Side-chain swaps in an antibody Fv against human CHCHD7

The starting design was an antibody Fv, modelled against a mostly helical face of human coiled-coil-helix-coiled-coil-helix domain-containing protein 7 (CHCHD7). Its heavy chain (HC) made most of the contacts, with the light chain (LC) along one edge.

Target sequence: MPSVTQRLRDPDINPCLSESDASTRCLDENNYDRERCSTYFLRYKNCRRFWNSIVMQRRKNGVKPFMPTAAERDEILRAVGNMPY

Starting design: VH: EVQLVESGAEVKKPGSSVKVSCKASGGTFSSYAISWVRQAPGQGPEWMGMIIPVLGKAQYAQKFQGRVTITADDFAGTVYMELSSLRSEDTAMYYCARDDMSKRIYFDVWGKGTTVTVSS VL: QSVLTQPPSVSAAPGQKVTISCSGSSSNIGSNYVNWYQQLPGTAPKLLIYDNNKRPSGIPDRFSGSKSGTSATLGITGLQTGDEANYYCGTWDMSEYFGVVFGGGTKLTVL

Predicted starting complex, target first:
């Protein structure tokens, strides 16, 4: 089984990699002043909410994999039209 | 409603280590940070450190640097705290507590706590 | 010793008002948002006030918070016997303590 670290970095498991990387950069650049970084964490939270809603819909419909692949996520975002997070 | 549940009480000898877990009932931790806070009998709370499970990043209070390790498995909804080189002064109630990194709030949810007793 | 200083105890009669002070420094209260926690006997702490003066859902408006400079104050009006508890302030510190720092607590007695 892949390590927790490897799974967090897998784009087919973690749809919010760029958002988590932005949050990490903000903390590192601002000496962990979390007040300055709250907007990045909000974007990460919204990203997770959006994809979790898609996973729940796919579970109901029996569509696998439940987490869309990176390619499938690109198609879903194009179909939505506006960035949902 | 999210609940945090710490693992059971521990009795340890001086010089040993203890590892306590904290499980969230609501699944993964999302944008939350999980802190470990202890409280010795008759004293105020003392922050030990935190982890942001989704980032795998931990930060520790200076007092505990080198003795405490906090890890997480965001997929299992679980955080762990290991405290080494135990002394009698480490006898306390240990809490996990969470806060949302996207908000101006600290510790909106606390676990019920678990006792660690260090005696010979 | 705790990084934030609180009086060890306060008391007042039912229906009266009490304030609890919390004194810190520019690296903590002076630069960061203050939270207050209530700890009833035998229980875990509970968030009472966050972001200096905001109440989470379920906390009545007779609990209030404020901050000025490097000090913060918790106010409780209309005291009830159920308010007997320890009260702690907490905030983030950017100095050598780094992280969340707490006061030593104030025991409120309702006589």
């Amino acid at each position: 089984m892949p390590s927790v670290t490897q799974r967090l970095r897998d784009p087919d498991i973690n749809p919010c990699l760029s958002e988590s990387d932005a949050s990490t950069r903000c903390l590192d650049e601002n000496n962990y002043d979390r007040e300055r970084c709250s907007t990045y964490f909000l974007r990460y939270k919204n990203c997770r909410r959006f994809w979790n809603s898609i996973v729940m819909q796919r579970r109901k419909n029996g569509v696998k994999p439940f987490m869309p692949t990176a390619a499938e996520r690109d198609e879903i975002l194009r179909a939505v039209g506006n960035m949902p997070y | 409603e999210v609940q945090l549940v710490e693992s059971g009480a521990e009795v340890k000898k001086p010089g040993s280590s203890v590892k306590v877990s904290c499980k969230a009932s609501g699944g993964t931790f999302s944008s939350y940070a999980i802190s470990w806070v202890r409280q010795a009998p008759g004293q105020g709370p003392e922050w030990m450190g935190m982890i942001i499970p989704v980032l795998g990043k931990a930060q520790y209070a200076q007092k505990f640097q080198g003795r405490v390790t906090i890890t997480a498995d965001d997929f299992a909804g679980t955080v762990y705290m290991e405290l080494s080189s135990l002394r009698s002064e480490d006898t306390a109630m240990y809490y996990c507590a969470r806060d949302d990194m996207s908000k101006r709030i600290y510790f909106d949810v606390w676990g019920k706590g678990t006792t660690v007793t260090v005696s010979s | 010793q705790s990084v934030l200083t609180q009086p060890p105890s306060v008391s007042a009669a039912p229906g009266q008002k009490v304030t609890i002070s919390c004194s810190g420094s520019s690296s903590n209260i002076g630069s960061n948002y203050v939270n207050w926690y209530q700890q009833l006997p035998g229980t875990a702490p509970k968030l009472l006030i966050y972001d200096n003066n905001k109440r989470p859902s379920g906390i009545p408006d007779r609990f209030s918070g404020s901050k000025s400079g490097t000090s913060a104050t918790l106010g409780i009006t209309g005291l009830q016997t159920g308010d007997e508890a320890n009260y702690y302030c907490g905030t983030w510190d950017m100095s050598e303590y780094f992280g969340v720092v707490f006061g030593g607590g104030t025991k409120l007695t309702v006589l």

Binder residues are marked HC or LC and numbered sequentially along each chain; unmarked residues belong to the target. In CDR-H2, HC Ile52, HC Val54 and HC Leu55 covered a patch formed by Ser20, Phe41 and Tyr44, while HC Lys57 made a salt bridge with Asp28. In CDR-H3, HC Asp99 paired with Arg34 and HC Asp100 with Lys45. HC Phe75, in the framework, lay against the target's N-terminal helix, and the LC touched Tyr32, Asp33 and Glu35.

Structures and outcomes alike were computed rather than measured, with each effect drawn from a comparison of predicted interfaces. Every trial was built from and compared with the best design so far, called the parent.

In trial 1, our model estimated that HC Gln59Ile with HC Met101Asn greatly diminished binding. In the parent, HC Gln59 had rested on Tyr32, and HC Met101 on Arg34 and Phe41. The variant could not be placed reliably on the target. A short, polar asparagine was probably a poor partner for the Phe41 ring, though either swap could have caused the loss.

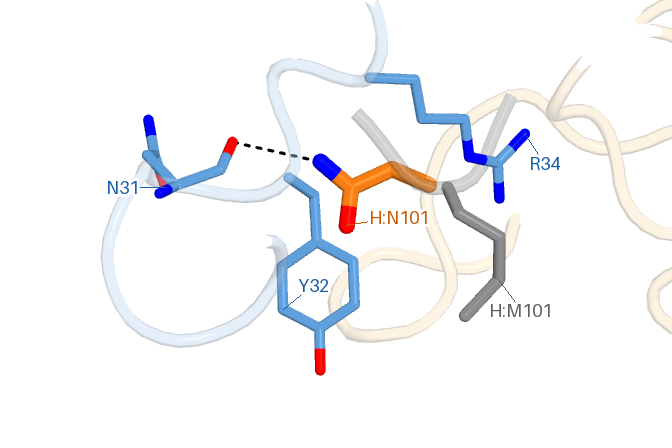
HC Met101Asn near Asn31, Tyr32 and Arg34, with the parent overlaid on the new pose, the old side chain gray, the new one orange and target residues blue. In every panel, a dashed line is a polar contact in that particular model; the description keeps to bonds found in a majority of the models.

In trial 2, HC Met101Phe with HC Ile105Asp was predicted to hinder binding. The methionine had lain against Arg34 and Phe41, whereas the isoleucine had only grazed Arg34. In principle, phenylalanine suits an aromatic neighbour and aspartate suits an arginine, but the modelled complex was too uncertain to show either pairing or explain the decline.

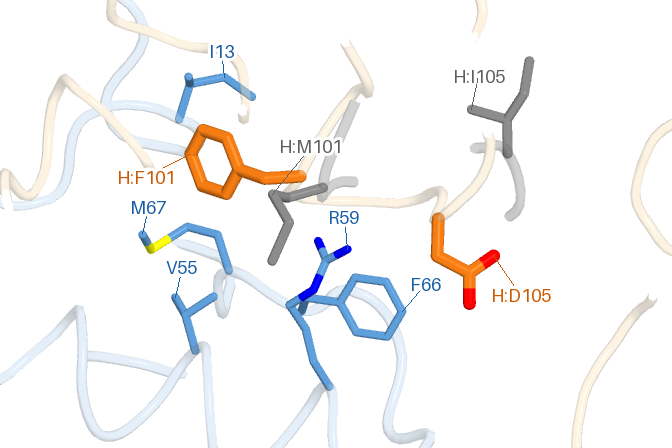
HC Met101Phe and HC Ile105Asp, with the parent overlaid on the new pose and Ile13, Val55, Arg59, Phe66 and Met67 drawn.

The trial 3 variant added HC Met101Trp and LC Phe98Ala to the parent, and was predicted to be the stronger binder. The tryptophan kept the contacts with Arg34 and Phe41 and also reached Leu27, suggesting that its broad ring covered this surface more fully. The alanine gave up the phenylalanine's packing on Tyr32 and merely brushed Asn31. Nearby, HC Leu55 gained Ser23 and Tyr44, and the HC Val54 backbone hydrogen-bonded to Tyr44, although HC Ser102 left Phe41. Neither swap was tested alone, and both were carried forward.

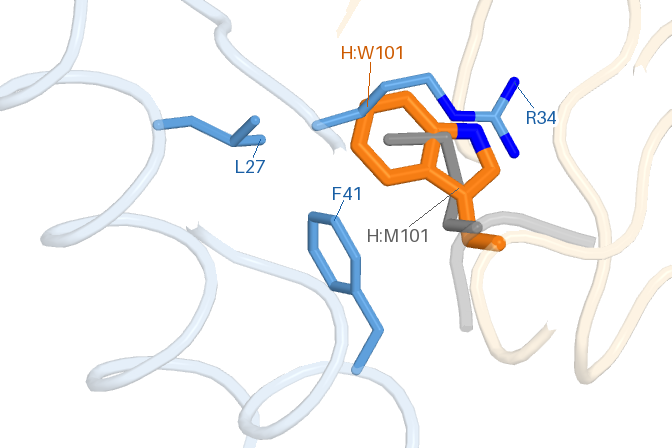
HC Met101Trp with Leu27, Arg34 and Phe41.

Trial 4 combined HC Lys57Tyr with HC Trp101Met, which sharply weakened the predicted interaction. The lysine had bridged to Asp28, hydrogen-bonded to Tyr32 and leaned on Thr24 and Tyr32. No dependable pose emerged. The variant lacked both that positive charge and the large ring against Leu27, Arg34 and Phe41, so their costs could not be separated.

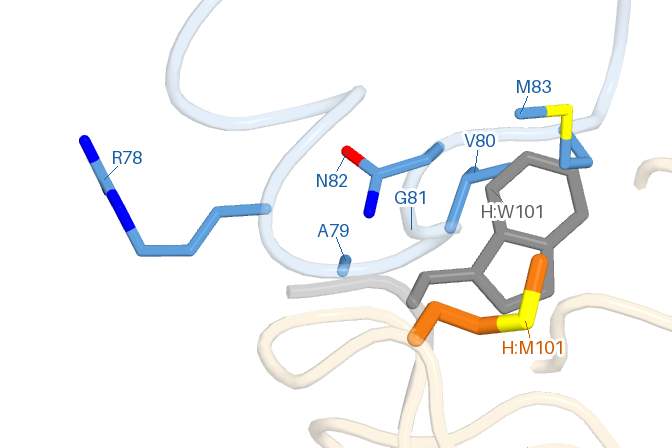
HC Trp101Met, with the parent overlaid on the new pose and Arg78 through Met83 drawn.

In trial 5, the model estimated that HC Lys57Thr alone greatly diminished binding. The Fv no longer had a well-defined position, even with HC Trp101 present. Threonine can form hydrogen bonds, but it is short and neutral, so it probably could not replace the lysine's pairing with Asp28 or its reach along Tyr32.

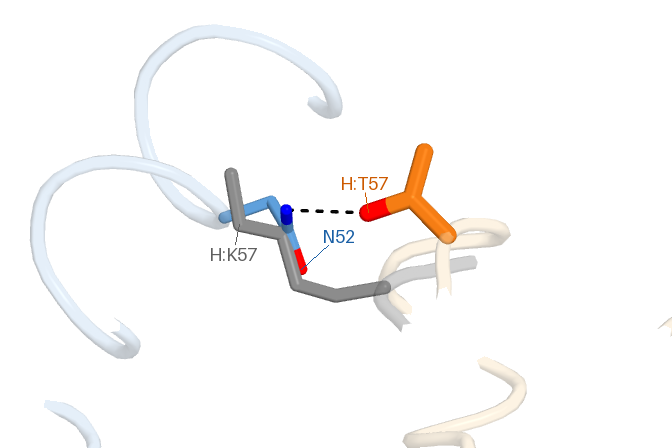
HC Lys57Thr and Asn52, with the parent overlaid on the new pose.

In trial 6, HC Lys57Gly was predicted to hinder binding severely. Glycine left no side chain to meet Thr24, Asp28 or Tyr32, and the placement was again unreliable. Together with the threonine result, this suggested that the position needed lysine's length, its charge, or both.

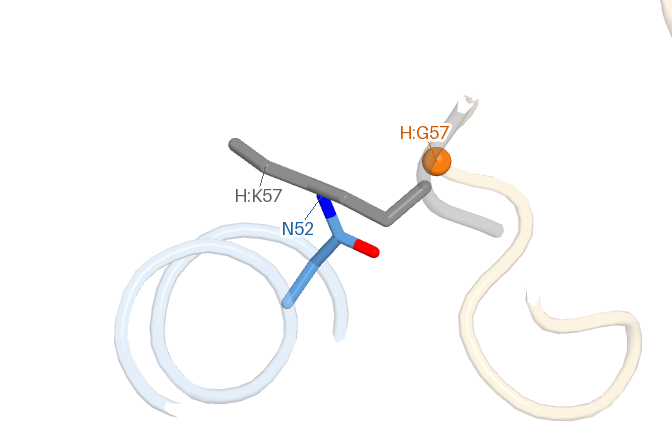
HC Lys57Gly and Asn52, with the parent overlaid on the new pose.

For trial 7, the HC Arg104His variant was built from the parent, and it was modelled as by far the stronger binder. Despite its complementary charge, the arginine had scarcely met Glu35. Histidine both sat against Glu35 and hydrogen-bonded to it, and HC Ser102 regained Phe41. A compact ring at the proper distance apparently offered more than a long, flexible cation. The swap was kept.

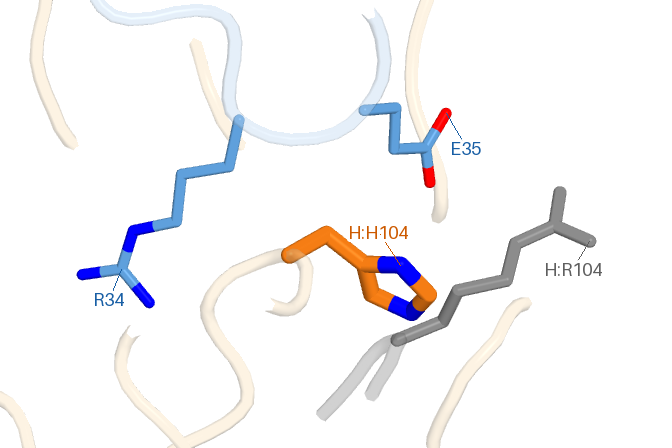
HC Arg104His beside Arg34 and Glu35, with the parent overlaid on the new pose.

Trial 8 brought together HC Gln59Trp, HC Asp100His and LC Trp92Tyr, which greatly weakened the computed interaction. HC Trp59 touched Tyr32, as the glutamine had. HC His100 retained a backbone hydrogen bond to Arg34 but lost the salt bridge with Lys45. LC Tyr92 exchanged the tryptophan's packing on Tyr32 for a hydrogen bond to the Asn31 backbone. HC Met50 also came away from Tyr32, and HC Val54 from Tyr44. Poorer coverage of these tyrosines may have mattered, but no single swap could be blamed.

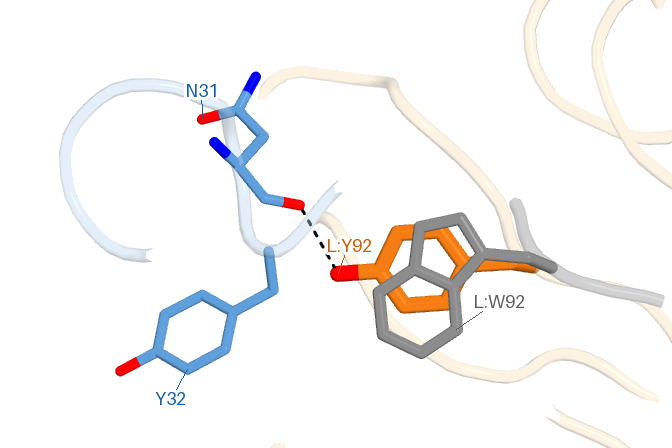
LC Trp92Tyr with Asn31 and Tyr32.

In trial 9, our model estimated that HC Met50Gln, HC Leu55Tyr and HC Asp100Tyr together cut binding steeply. The methionine had contacted Tyr32, the leucine had nestled among Ser20, Ser23 and Tyr44, and the aspartate had paired with Lys45. Added polarity, extra bulk and lost charge were all plausible causes, but there was no trustworthy pose to distinguish them.

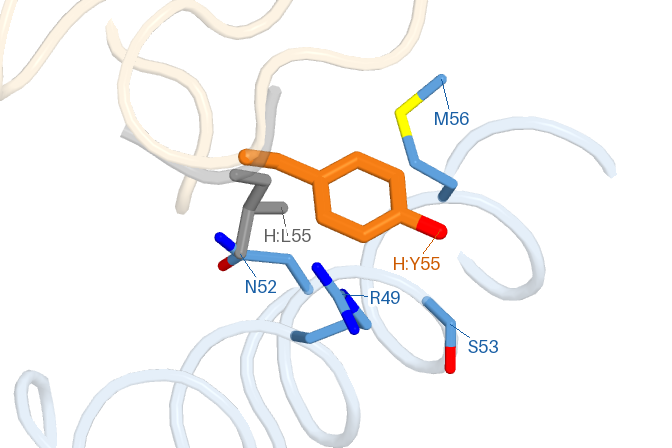
HC Leu55Tyr, with the parent overlaid on the new pose and Arg49, Asn52, Ser53 and Met56 drawn.

In trial 10, HC Leu55Phe with HC Lys57Ile was predicted to hinder binding greatly. The new contacts were too uncertain to interpret. Isoleucine could not form the salt bridge with Asp28, in keeping with the earlier replacements of this lysine, so the effect of phenylalanine beside Ser20, Ser23 and Tyr44 remained unknown.

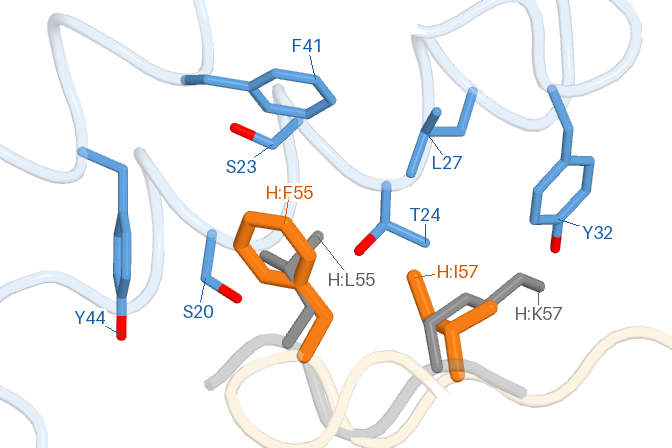
HC Leu55Phe and HC Lys57Ile with Ser20, Ser23, Thr24, Leu27, Tyr32, Phe41 and Tyr44.

The trial 11 variant added HC Val54Ile, HC Gln59Lys and HC Ile105Tyr to the parent, and was the stronger binder in the prediction. HC Ile54 preserved valine's contacts with Tyr44 and Arg48, and HC Lys59 stayed on Tyr32. HC Tyr105 kept the isoleucine's packing on Arg34 and added hydrogen bonds to Arg34 and the Tyr32 backbone. The HC Trp101 backbone also bonded to Arg34. This network may have outweighed the loss of some framework contacts and of the bridge from HC Asp100 to Lys45, although no swap was isolated. All three passed into the new parent.

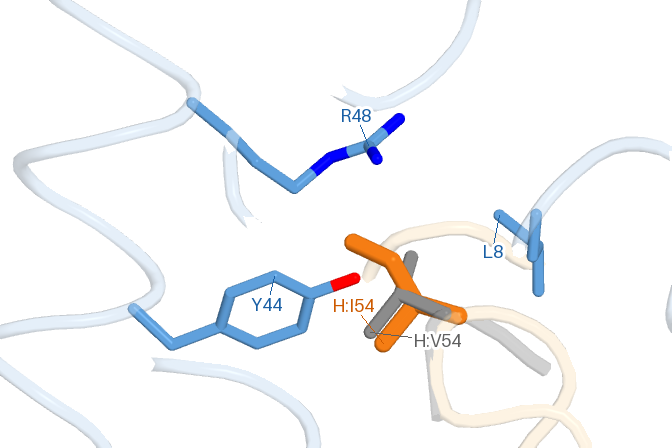
HC Val54Ile with Leu8, Tyr44 and Arg48.

The swap in trial 12, HC Ser102Trp, weakened the modelled interaction. Serine had touched Phe41 and hydrogen-bonded to Lys45. Tryptophan lay against both but lost the hydrogen bond, while HC Asp74 replaced HC Phe75 against Arg7. A small hydroxyl seemed to suit the charged end of Lys45 better than a bulky ring.

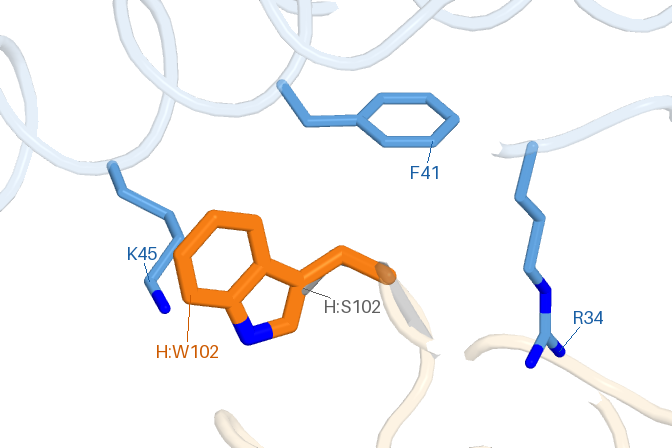
HC Ser102Trp with Arg34, Phe41 and Lys45.

In trial 13, the model estimated that HC Ile54Tyr with HC Leu55Ile greatly diminished binding. HC Tyr54 reached Ser20 and still touched Tyr44, but lost Arg48 and the backbone hydrogen bond to Tyr44. HC Ile55 met only Thr24, where leucine had covered Ser20, Ser23 and Tyr44. HC Lys57 also left Thr24, and HC Trp101 lost the contacts it had by then with Tyr44 and Lys45. The altered shapes probably unseated CDR-H2, and new framework contacts with Val4 and Arg7 did not compensate.

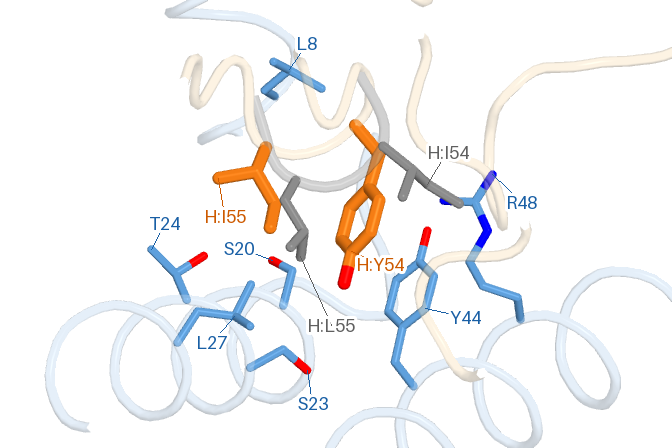
HC Ile54Tyr and HC Leu55Ile with Leu8, Ser20, Ser23, Thr24, Leu27, Tyr44 and Arg48.

In trial 14, HC Leu55Arg with HC Asp99Tyr was predicted to hinder binding severely. The arginine left the leucine's site for Thr24 and a salt bridge with Asp28, coming close to the like charge of Arg25. The tyrosine lost the aspartate's bridge to Arg34 and only skimmed Tyr32. The whole Fv shifted, taking HC Ile54 off Tyr44 and Arg48, so the new charge pair apparently came at the expense of the existing fit.

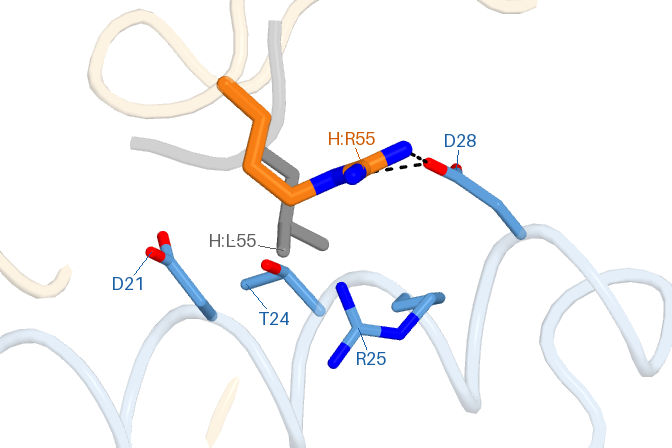
HC Leu55Arg near Asp21, Thr24, Arg25 and Asp28, with the parent overlaid on the new pose.

The best design overall was the trial 11 variant, predicted to bind far better than the start and modelled with a confident interface. It carried HC Val54Ile, HC Gln59Lys, HC Met101Trp, HC Arg104His, HC Ile105Tyr and LC Phe98Ala.

Final design: VH: EVQLVESGAEVKKPGSSVKVSCKASGGTFSSYAISWVRQAPGQGPEWMGMIIPILGKAKYAQKFQGRVTITADDFAGTVYMELSSLRSEDTAMYYCARDDWSKHYYFDVWGKGTTVTVSS VL: QSVLTQPPSVSAAPGQKVTISCSGSSSNIGSNYVNWYQQLPGTAPKLLIYDNNKRPSGIPDRFSGSKSGTSATLGITGLQTGDEANYYCGTWDMSEYAGVVFGGGTKLTVL

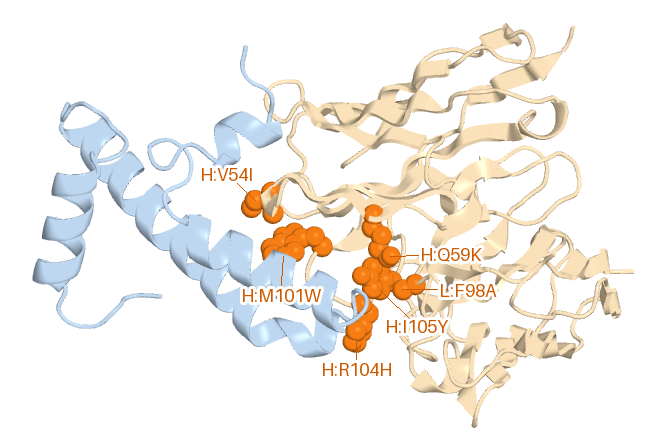
The final complex, with the target pale blue, the binder pale orange and the side chains that differ from the start as orange spheres.

Against this target, the predictions favored a long, positive side chain at HC Lys57 facing Asp28, a compact hydrogen-bonding ring at HC His104 against Glu35, and a small hydroxyl at HC Ser102 beside Lys45. Each of these preferences was supported by a swap made alone. On the less direct evidence of combined swaps, they favored aliphatic side chains at HC Ile54 and HC Leu55 over Tyr44, a broad aromatic at HC Trp101 on Phe41, and an acid at HC Asp99 with a polar aromatic at HC Tyr105 around Arg34. The changes they disfavored were replacing HC Lys57, putting a bulky ring at HC position 102, and combinations that reshaped HC Leu55 or removed the CDR-H3 aspartates near Arg34.